Substitutions in an antibody Fv against a y4mF family transcriptional regulator

The target was a y4mF family transcriptional regulator from Bacillaceae, possibly a single domain of it.

Target sequence: MNNDGRKHELVNQAIEDFGGLLQDYRRKYFLTLEDMASLVGCSASYIHRIEHGKRNPEIDFRIKVLTMGMNWSTERVYLFLEEVIYREQKRKAE

Starting Fv, with heavy chain (HC) and light chain (LC) each numbered sequentially: VH: EVHLVESGGALVKPGGSLKLSCAASGFISERDIRSWVRQTPDKRLEWVATINLINSRGYYPDSVKGQFTISRDNAKNTLYLQMSSLKSEDTAMYYCSIKDIDGDVYWGQGTSVTVSS VL: DVLMTQTPLSLPVSLGDQASISCKSSQSLLDSSGSNFLEWYLQKPGQSPKLLVYKVSNLNSGVPDRFSGSGSGTDFTLKISRVEAEDLGTYYCFQQGENQAAFGGGTKLEIK

In silico complex, binder last:
Amino acid sequence: MNNDGRKHELVNQAIEDFGGLLQDYRRKYFLTLEDMASLVGCSASYIHRIEHGKRNPEIDFRIKVLTMGMNWSTERVYLFLEEVIYREQKRKAE
Amino acid sequence: EVHLVESGGALVKPGGSLKLSCAASGFISERDIRSWVRQTPDKRLEWVATINLINSRGYYPDSVKGQFTISRDNAKNTLYLQMSSLKSEDTAMYYCSIKDIDGDVYWGQGTSVTVSS
Amino acid sequence: DVLMTQTPLSLPVSLGDQASISCKSSQSLLDSSGSNFLEWYLQKPGQSPKLLVYKVSNLNSGVPDRFSGSGSGTDFTLKISRVEAEDLGTYYCFQQGENQAAFGGGTKLEIK
């Protein structure tokens, strides 16, 4: 597998489709909504709403989910933050 | 490199019990998904158990629920499958498998279970 | 439990032929993001199964581009554009969710 290409794809998904990324992870690791909520420290209902596009969590909460719930490395979190900053700067320049 | 070795397969009579083991070595993550999959004599593959290593919960298809129990020994990096009330339809080659976080899938060589009078 | 139905059960071919294998699920595999967790495996005689395709259409590392996967929801297809001798064996579709998984019944690709 191409680890660099997959890391880039996951970072883009974390920005563009956070709910889908979260649901894909839960399915891969056999985690119920309650299991993920316990890891993150929120309600199962909140996880469900994120996955179905009913909530758009802020960057700080996304980092909490990515690290506590999905065990992302420091390296991947940095790539995520870099991309968030880049897109925000590009949006302001438009 | 991940290596998986199953053991414990045997010939048993109907109603018997058996415990299979899967020893894992090489590069192993605590977040890898560990499963048992069986292949019946007609070459069908059947998922029979998965353990969630985050909360150690086992998951099973309806066909073996209440009959099979997946577990692990954290200290030995060993996966187990406890089988009870065995029936002729449980005759199969039993594989353990690991799916890592990158999506790579590793299989052992299998251990043979035969349930016959 | 989600049932996976593969057709055909046996697919005799000549080398160089196109091959097409169907997999149908009893429930939609489509998640809220439009993704499907559907994989294809090949098991050659005397070997363990090997992953060919993940998430419907993505080829695993080292899999030749004569393989392609497609489909969504309940209907999925694996195609081989030009069958080679190394492609012979039994093909299985596989799906999983948060608390269950299932294989299709298998399709044996063999020389006619």
């Amino acid at each position: 597998m191409n680890n660099d290409g997959r890391k880039h794809e996951l970072v883009n998904q974390a920005i563009e489709d956070f709910g889908g990324l979260l649901q894909d992870y839960r399915r891969k690791y056999f985690l119920t909504l309650e299991d993920m909520a316990s890891l993150v420290g929120c309600s199962a209902s909140y996880i469900h709403r994120i996955e179905h596009g009913k909530r758009n969590p802020e960057i700080d909460f996304r980092i909490k989910v990515l690290t506590m719930g999905m065990n992302w490395s420091t390296e991947r979190v940095y790539l995520f933050l870099e991309e968030v900053i880049y897109r925000e700067q590009k949006r302001k320049a438009e | 490199e991940v290596h998986l070795v199953e053991s414990g397969g045997a010939l048993v009579k109907p109603g018997g019990s058996l415990k299979l083991s899967c020893a894992a070595s090489g590069f192993i993550s605590e977040r890898d998904i560990r499963s048992w999959v069986r292949q019946t004599p007609d070459k069908r593959l059947e998922w029979v158990a998965t353990i969630n290593l985050i909360n150690s919960r086992g998951y099973y298809p309806d066909s073996v629920k209440g009959q099979f129990t997946i577990s692990r020994d954290n200290a030995k990096n060993t996966l187990y499958l406890q089988m009870s009330s065995l029936k002729s339809e449980d005759t199969a080659m039993y594989y353990c498998s690991i799916k890592d976080i990158d999506g790579d899938v590793y299989w052992g060589q299998g251990t043979s279970v035969t349930v016959s009078s | 439990d989600v049932l996976m139905t593969q057709t055909p059960l046996s697919l005799p071919v000549s080398l160089g032929d196109q091959a097409s294998i169907s997999c149908k699920s009893s429930q939609s595999l489509l998640d809220s993001s439009g993704s499907n967790f559907l994989e294809w495996y090949l098991q050659k005689p005397g070997q363990s199964p090997k992953l060919l395709v993940y998430k419907v259409s993505n080829l695993n590392s080292g899999v030749p581009d004569r393989f392609s996967g497609s489909g969504s929801g309940t209907d999925f297809t694996l195609k081989i554009s030009r069958v080679e001798a190394e492609d012979l064996g039994t093909y299985y579709c596989f799906q999983q969710g948060e608390n269950q998984a299932a294989f299709g019944g298998g399709t044996k690709l063999e020389i006619k």

All structures and outcomes here came from a prediction model rather than measurement, and real binding may differ.

The first mutant was HC R57Y, in CDR-H2, where the arginine only grazed target T32 and D35. The substitution was predicted to be unfavorable for binding. The model could not place this mutant reliably, so its contacts offered no explanation, and the starting design remained the incumbent.

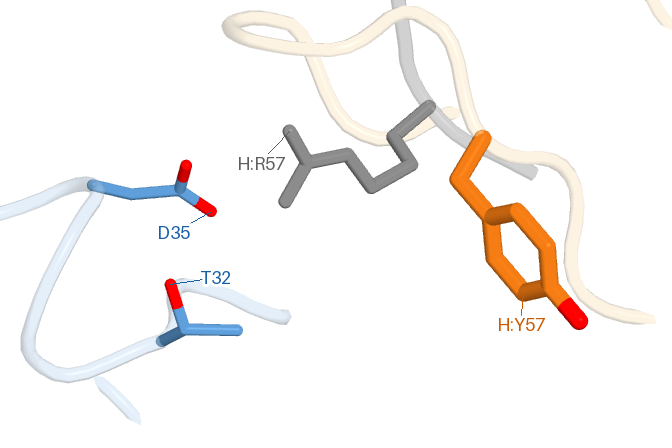
HC R57Y near target T32 and D35, with the old side chain in gray, the new one in orange and target residues in blue. Throughout, dashed lines are the polar contacts of just the one model drawn; a bond that most other predictions lack is treated as absent in the text.

HC L53F, also in CDR-H2, replaced a leucine that made no consistent contact with the target. In this mutant, predicted recognition of the target was better, and it became the incumbent. The phenylalanine settled against target Y29, L31 and L39, while HC I54 gained contact with target D35 and HC I101 stopped packing against target Y29. The larger ring probably reached a hydrophobic patch that leucine had left uncovered.

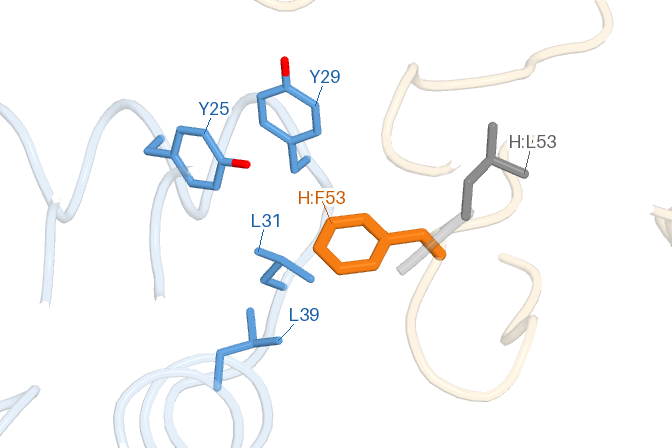
HC L53F with target Y25, Y29, L31 and L39.

HC D102A changed a CDR-H3 aspartate that formed a salt bridge with target R76 and hydrogen-bonded through its backbone to target R6. Compared with the incumbent, the mutant was expected to bind more weakly. Alanine kept the backbone bond but could not pair with R76, which suggested that the negative charge mattered between these arginines.

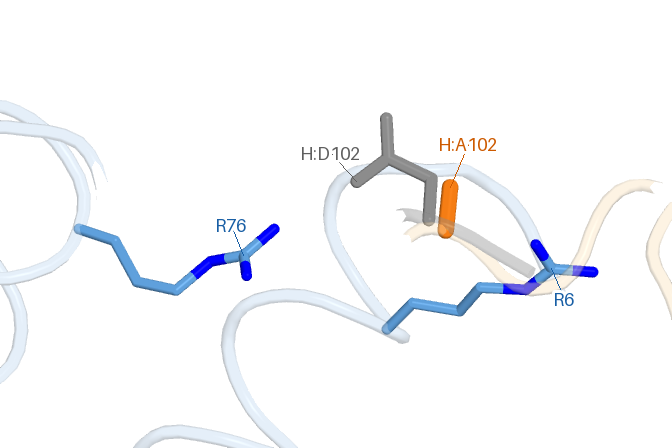
HC D102A with target R6 and R76.

Next door, HC I101W replaced an isoleucine whose backbone hydrogen-bonded to target K28 and Y29. Modelled binding held about steady, and the isoleucine stayed. Tryptophan preserved those bonds and lay against target L10, Y25, K28 and Y29. The contacts did not explain why the extra packing brought no benefit.

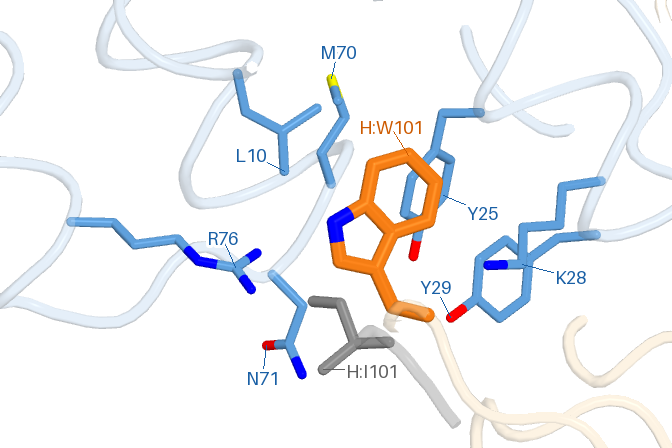
HC I101W among target residues including L10, Y25, K28 and Y29.

LC N99K altered a CDR-L3 asparagine that just brushed target F30. The substitution was predicted to be roughly neutral and was not kept. Lysine only skimmed target F30 and T32, although LC L29 and LC D31 picked up contacts with target R27. This position seemed too peripheral for the added charge to matter.

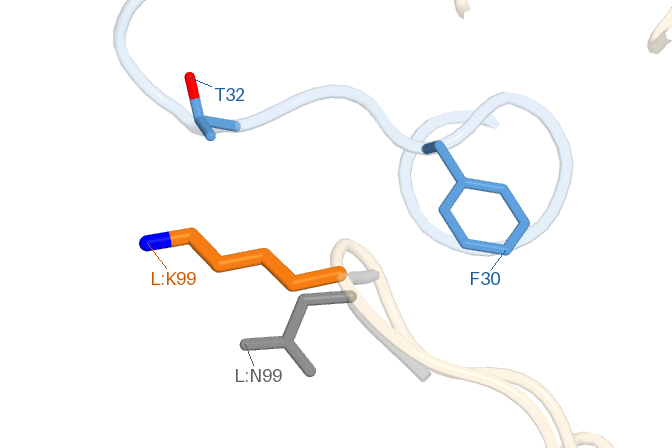
LC N99K with target F30 and T32.

The next mutant combined HC I54V and LC S32D. The CDR-H2 isoleucine rested on target L31, D35 and L39, while the CDR-L1 serine hydrogen-bonded to target Q23 and the backbone of target E51 and touched target H52. Modelled recognition improved, and both substitutions joined HC L53F in the incumbent.

Valine covered the same residues as isoleucine. The aspartate gave up the serine's side-chain bonds and instead hydrogen-bonded to H52, a natural partner for a carboxylate. That bond may have helped, as might a smaller neighbor for HC F53, but neither substitution was tested alone.

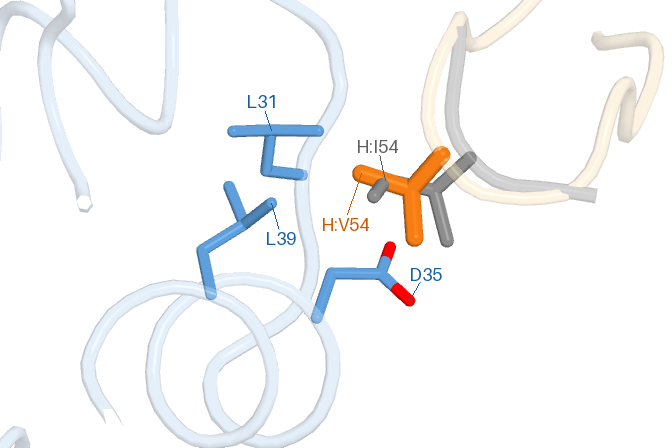
HC I54V with target L31, D35 and L39.

HC R31T shortened a CDR-H1 arginine that hydrogen-bonded to the backbone of target M68 and G69 and leaned on target N71. The mutant was predicted to bind far more weakly than the incumbent. Threonine formed a hydrogen bond to N71 but lost those to M68 and G69. Arginine's long reach and hydrogen-bond donors suit backbone carbonyls, and threonine was probably too short to stand in.

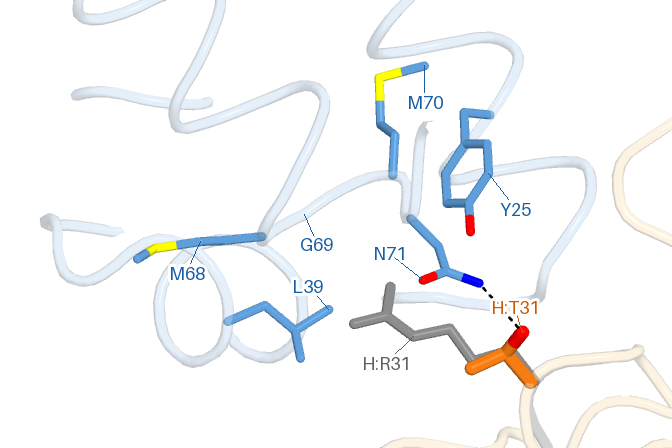
HC R31T with nearby target residues, including M68, G69 and N71.

HC G103Y added a side chain in CDR-H3, where glycine had only fleeting contact with target R6 and K28. Computed binding was higher, and the tyrosine was carried forward. Its ring lay against K28, while HC K99 lost contact with that residue. Elsewhere, HC R31 gained a hydrogen bond to target Y25, LC F37 reached target D24, and LC E98 lost its salt bridge to target R26. An aromatic face complements the long hydrocarbon stem of a lysine, which may explain the gain.

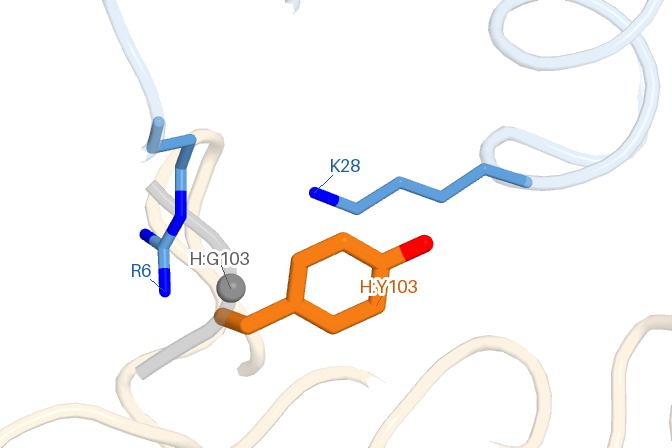
HC G103Y with target R6 and K28.

HC R31T was then tried on this new incumbent, where the arginine bonded to target Y25 as well as the M68 and G69 backbone, and still touched N71. The substitution was predicted to be strongly unfavorable. Once more, threonine managed only a hydrogen bond to N71. A new contact between LC Q96 and target K28 apparently could not make up for the lost bonds.

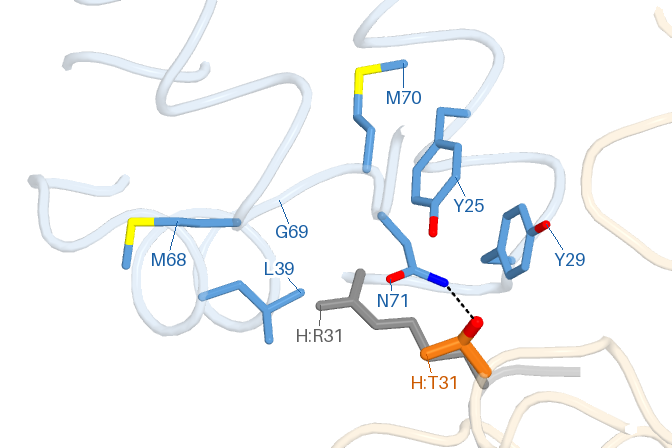
HC R31T with target residues including Y25, M68, G69 and N71.

HC R31I put a hydrophobic side chain in place of the same arginine and its bonds to target Y25, M68 and G69. Predicted recognition was much poorer. Isoleucine nestled against target Y29 and N71, but its side chain could not hydrogen-bond. HC I33 also shifted from target K28 to F30, and HC Y59 lost its bond to the F30 backbone. With both a polar and a nonpolar replacement faring badly, the site seemed to need arginine's length and donors together.

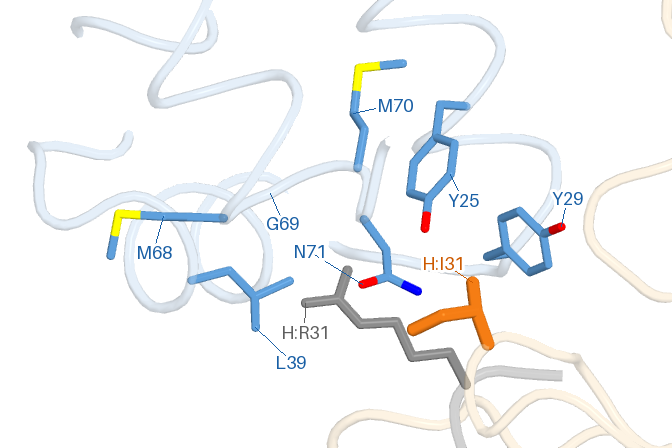
HC R31I with target residues including Y25, Y29, M68, G69 and N71.

HC N55S trimmed a CDR-H2 asparagine that hydrogen-bonded to target D35. Against the incumbent, the mutant was expected to bind much more weakly. Serine found no lasting partner, probably because it fell short of the carboxylate. Bonds from HC Y59 to target F30 and from LC S35 to target D24 also disappeared, so the disturbance seemed to spread beyond the site.

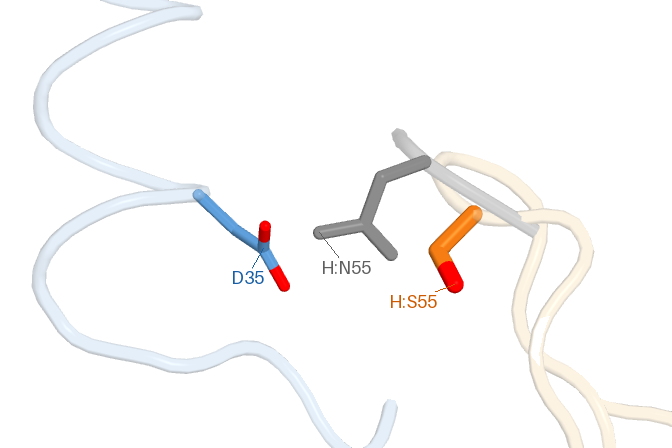
HC N55S with target D35.

HC Y103R and LC Y54N came together. The HC tyrosine lay against target K28, and the LC tyrosine, a framework residue, both touched and hydrogen-bonded to target R6. Modelled binding was far lower. Neither replacement held on to the target, and HC I33 and HC I101 lost contacts with K28. Arginine may have been repelled by the lysine, and asparagine may have been too short for R6, but their shares of the loss could not be separated.

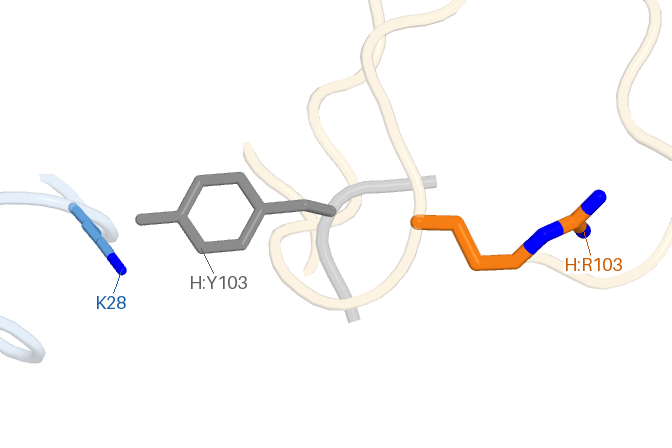
HC Y103R with target K28.

LC S33L and LC F37W changed CDR-L1, where the serine hydrogen-bonded to target Q23 and the phenylalanine sat against target D24, R27 and K28. The pair was predicted to be about neutral, and the incumbent stood. Leucine traded the hydrogen bonds for packing against Q23 and target H52, while tryptophan covered the same residues as phenylalanine. Either both were tolerated or their effects cancelled.

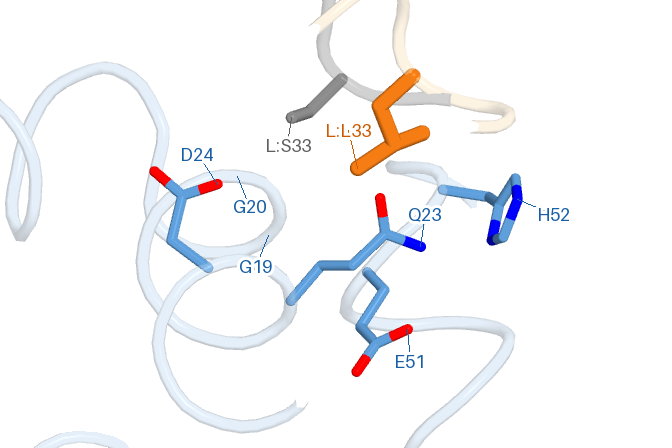
LC S33L with target residues including Q23 and H52.

LC Y54Q was paired with LC N58H, replacing the tyrosine that held target R6 and a CDR-L2 asparagine that lay at the edge of contact with target E9. Predicted recognition was much poorer. Neither new residue engaged the target consistently, and contacts with target Q23, F30 and L31 were lost elsewhere. The tyrosine was the likelier cause, since its ring and hydroxyl both suit an arginine, though this mutant did not isolate it.

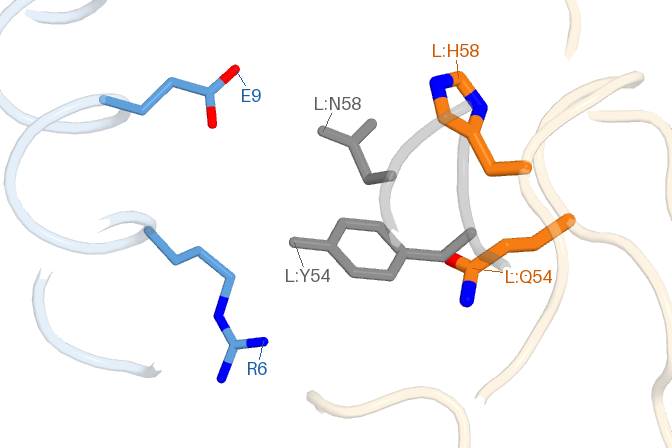
LC Y54Q and LC N58H with target R6 and E9.

LC N58F changed only that asparagine, with its marginal contact to target E9. Mutant and incumbent were expected to bind about equally, so the asparagine stayed. Phenylalanine reached target M1, but a contact at the chain's presumably flexible end may be worth little. The tolerance here added to the suspicion that LC Y54 lay behind the previous loss, although histidine was never tested alone.

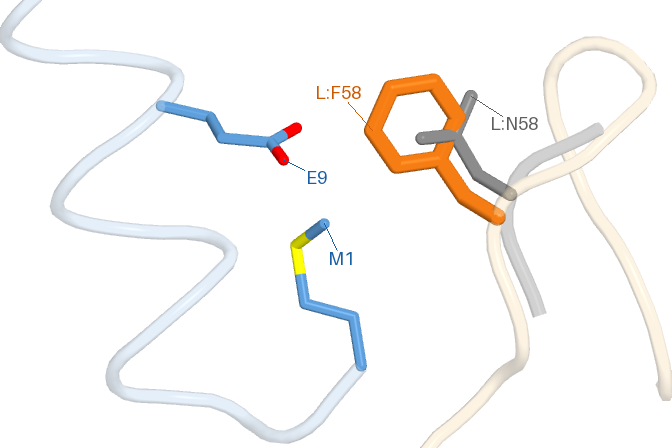
LC N58F with target M1 and E9.

HC N52R was combined with LC F37R. The CDR-H2 asparagine hydrogen-bonded to target D35 and the backbone of target F30, and the phenylalanine covered target D24, R27 and K28. Computed binding was far lower, and the model found no reliable arrangement for the complex. Crowding at HC 52 or repulsion from R27 and K28 at LC 37 was plausible, but there were no dependable contacts to check.

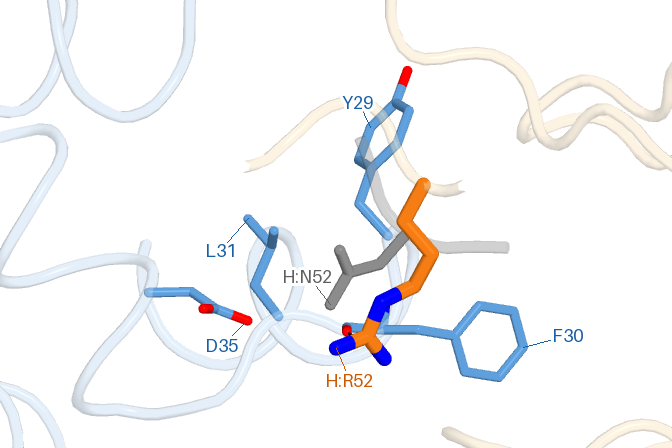
HC N52R with target Y29, F30, L31 and D35.

The best design overall carried HC L53F, HC I54V, HC G103Y and LC S32D. It was predicted to bind far better than the start, with a confidently modelled interface.

Final sequence: VH: EVHLVESGGALVKPGGSLKLSCAASGFISERDIRSWVRQTPDKRLEWVATINFVNSRGYYPDSVKGQFTISRDNAKNTLYLQMSSLKSEDTAMYYCSIKDIDYDVYWGQGTSVTVSS VL: DVLMTQTPLSLPVSLGDQASISCKSSQSLLDDSGSNFLEWYLQKPGQSPKLLVYKVSNLNSGVPDRFSGSGSGTDFTLKISRVEAEDLGTYYCFQQGENQAAFGGGTKLEIK

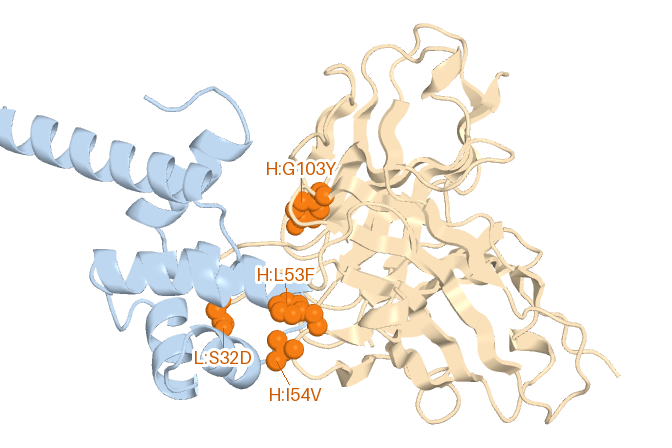
The whole final complex, with the target in pale blue, the binder in pale orange and side chains that differ from the start as orange spheres.

The predictions favored aromatic side chains at HC 53, against target Y29, L31 and L39, and at HC 103, against target K28. They also favored specific polar partners: arginine at HC 31 for target Y25 and the M68 and G69 backbone, asparagine at HC 55 for target D35, and aspartate at HC 102 for target R76. Evidence from paired substitutions, and so less certain, supported tyrosine at LC 54 for target R6, asparagine at HC 52, an aromatic at LC 37, and valine at HC 54 together with aspartate at LC 32.

The main thing to avoid, by these predictions, was shortening the polar anchors or removing their hydrogen-bonding groups. Mutants that put arginine beside target K28 also fared poorly, always with a second substitution, as did tyrosine at HC 57. Larger side chains at HC 101, LC 58 and LC 99 were tolerated but offered no expected gain.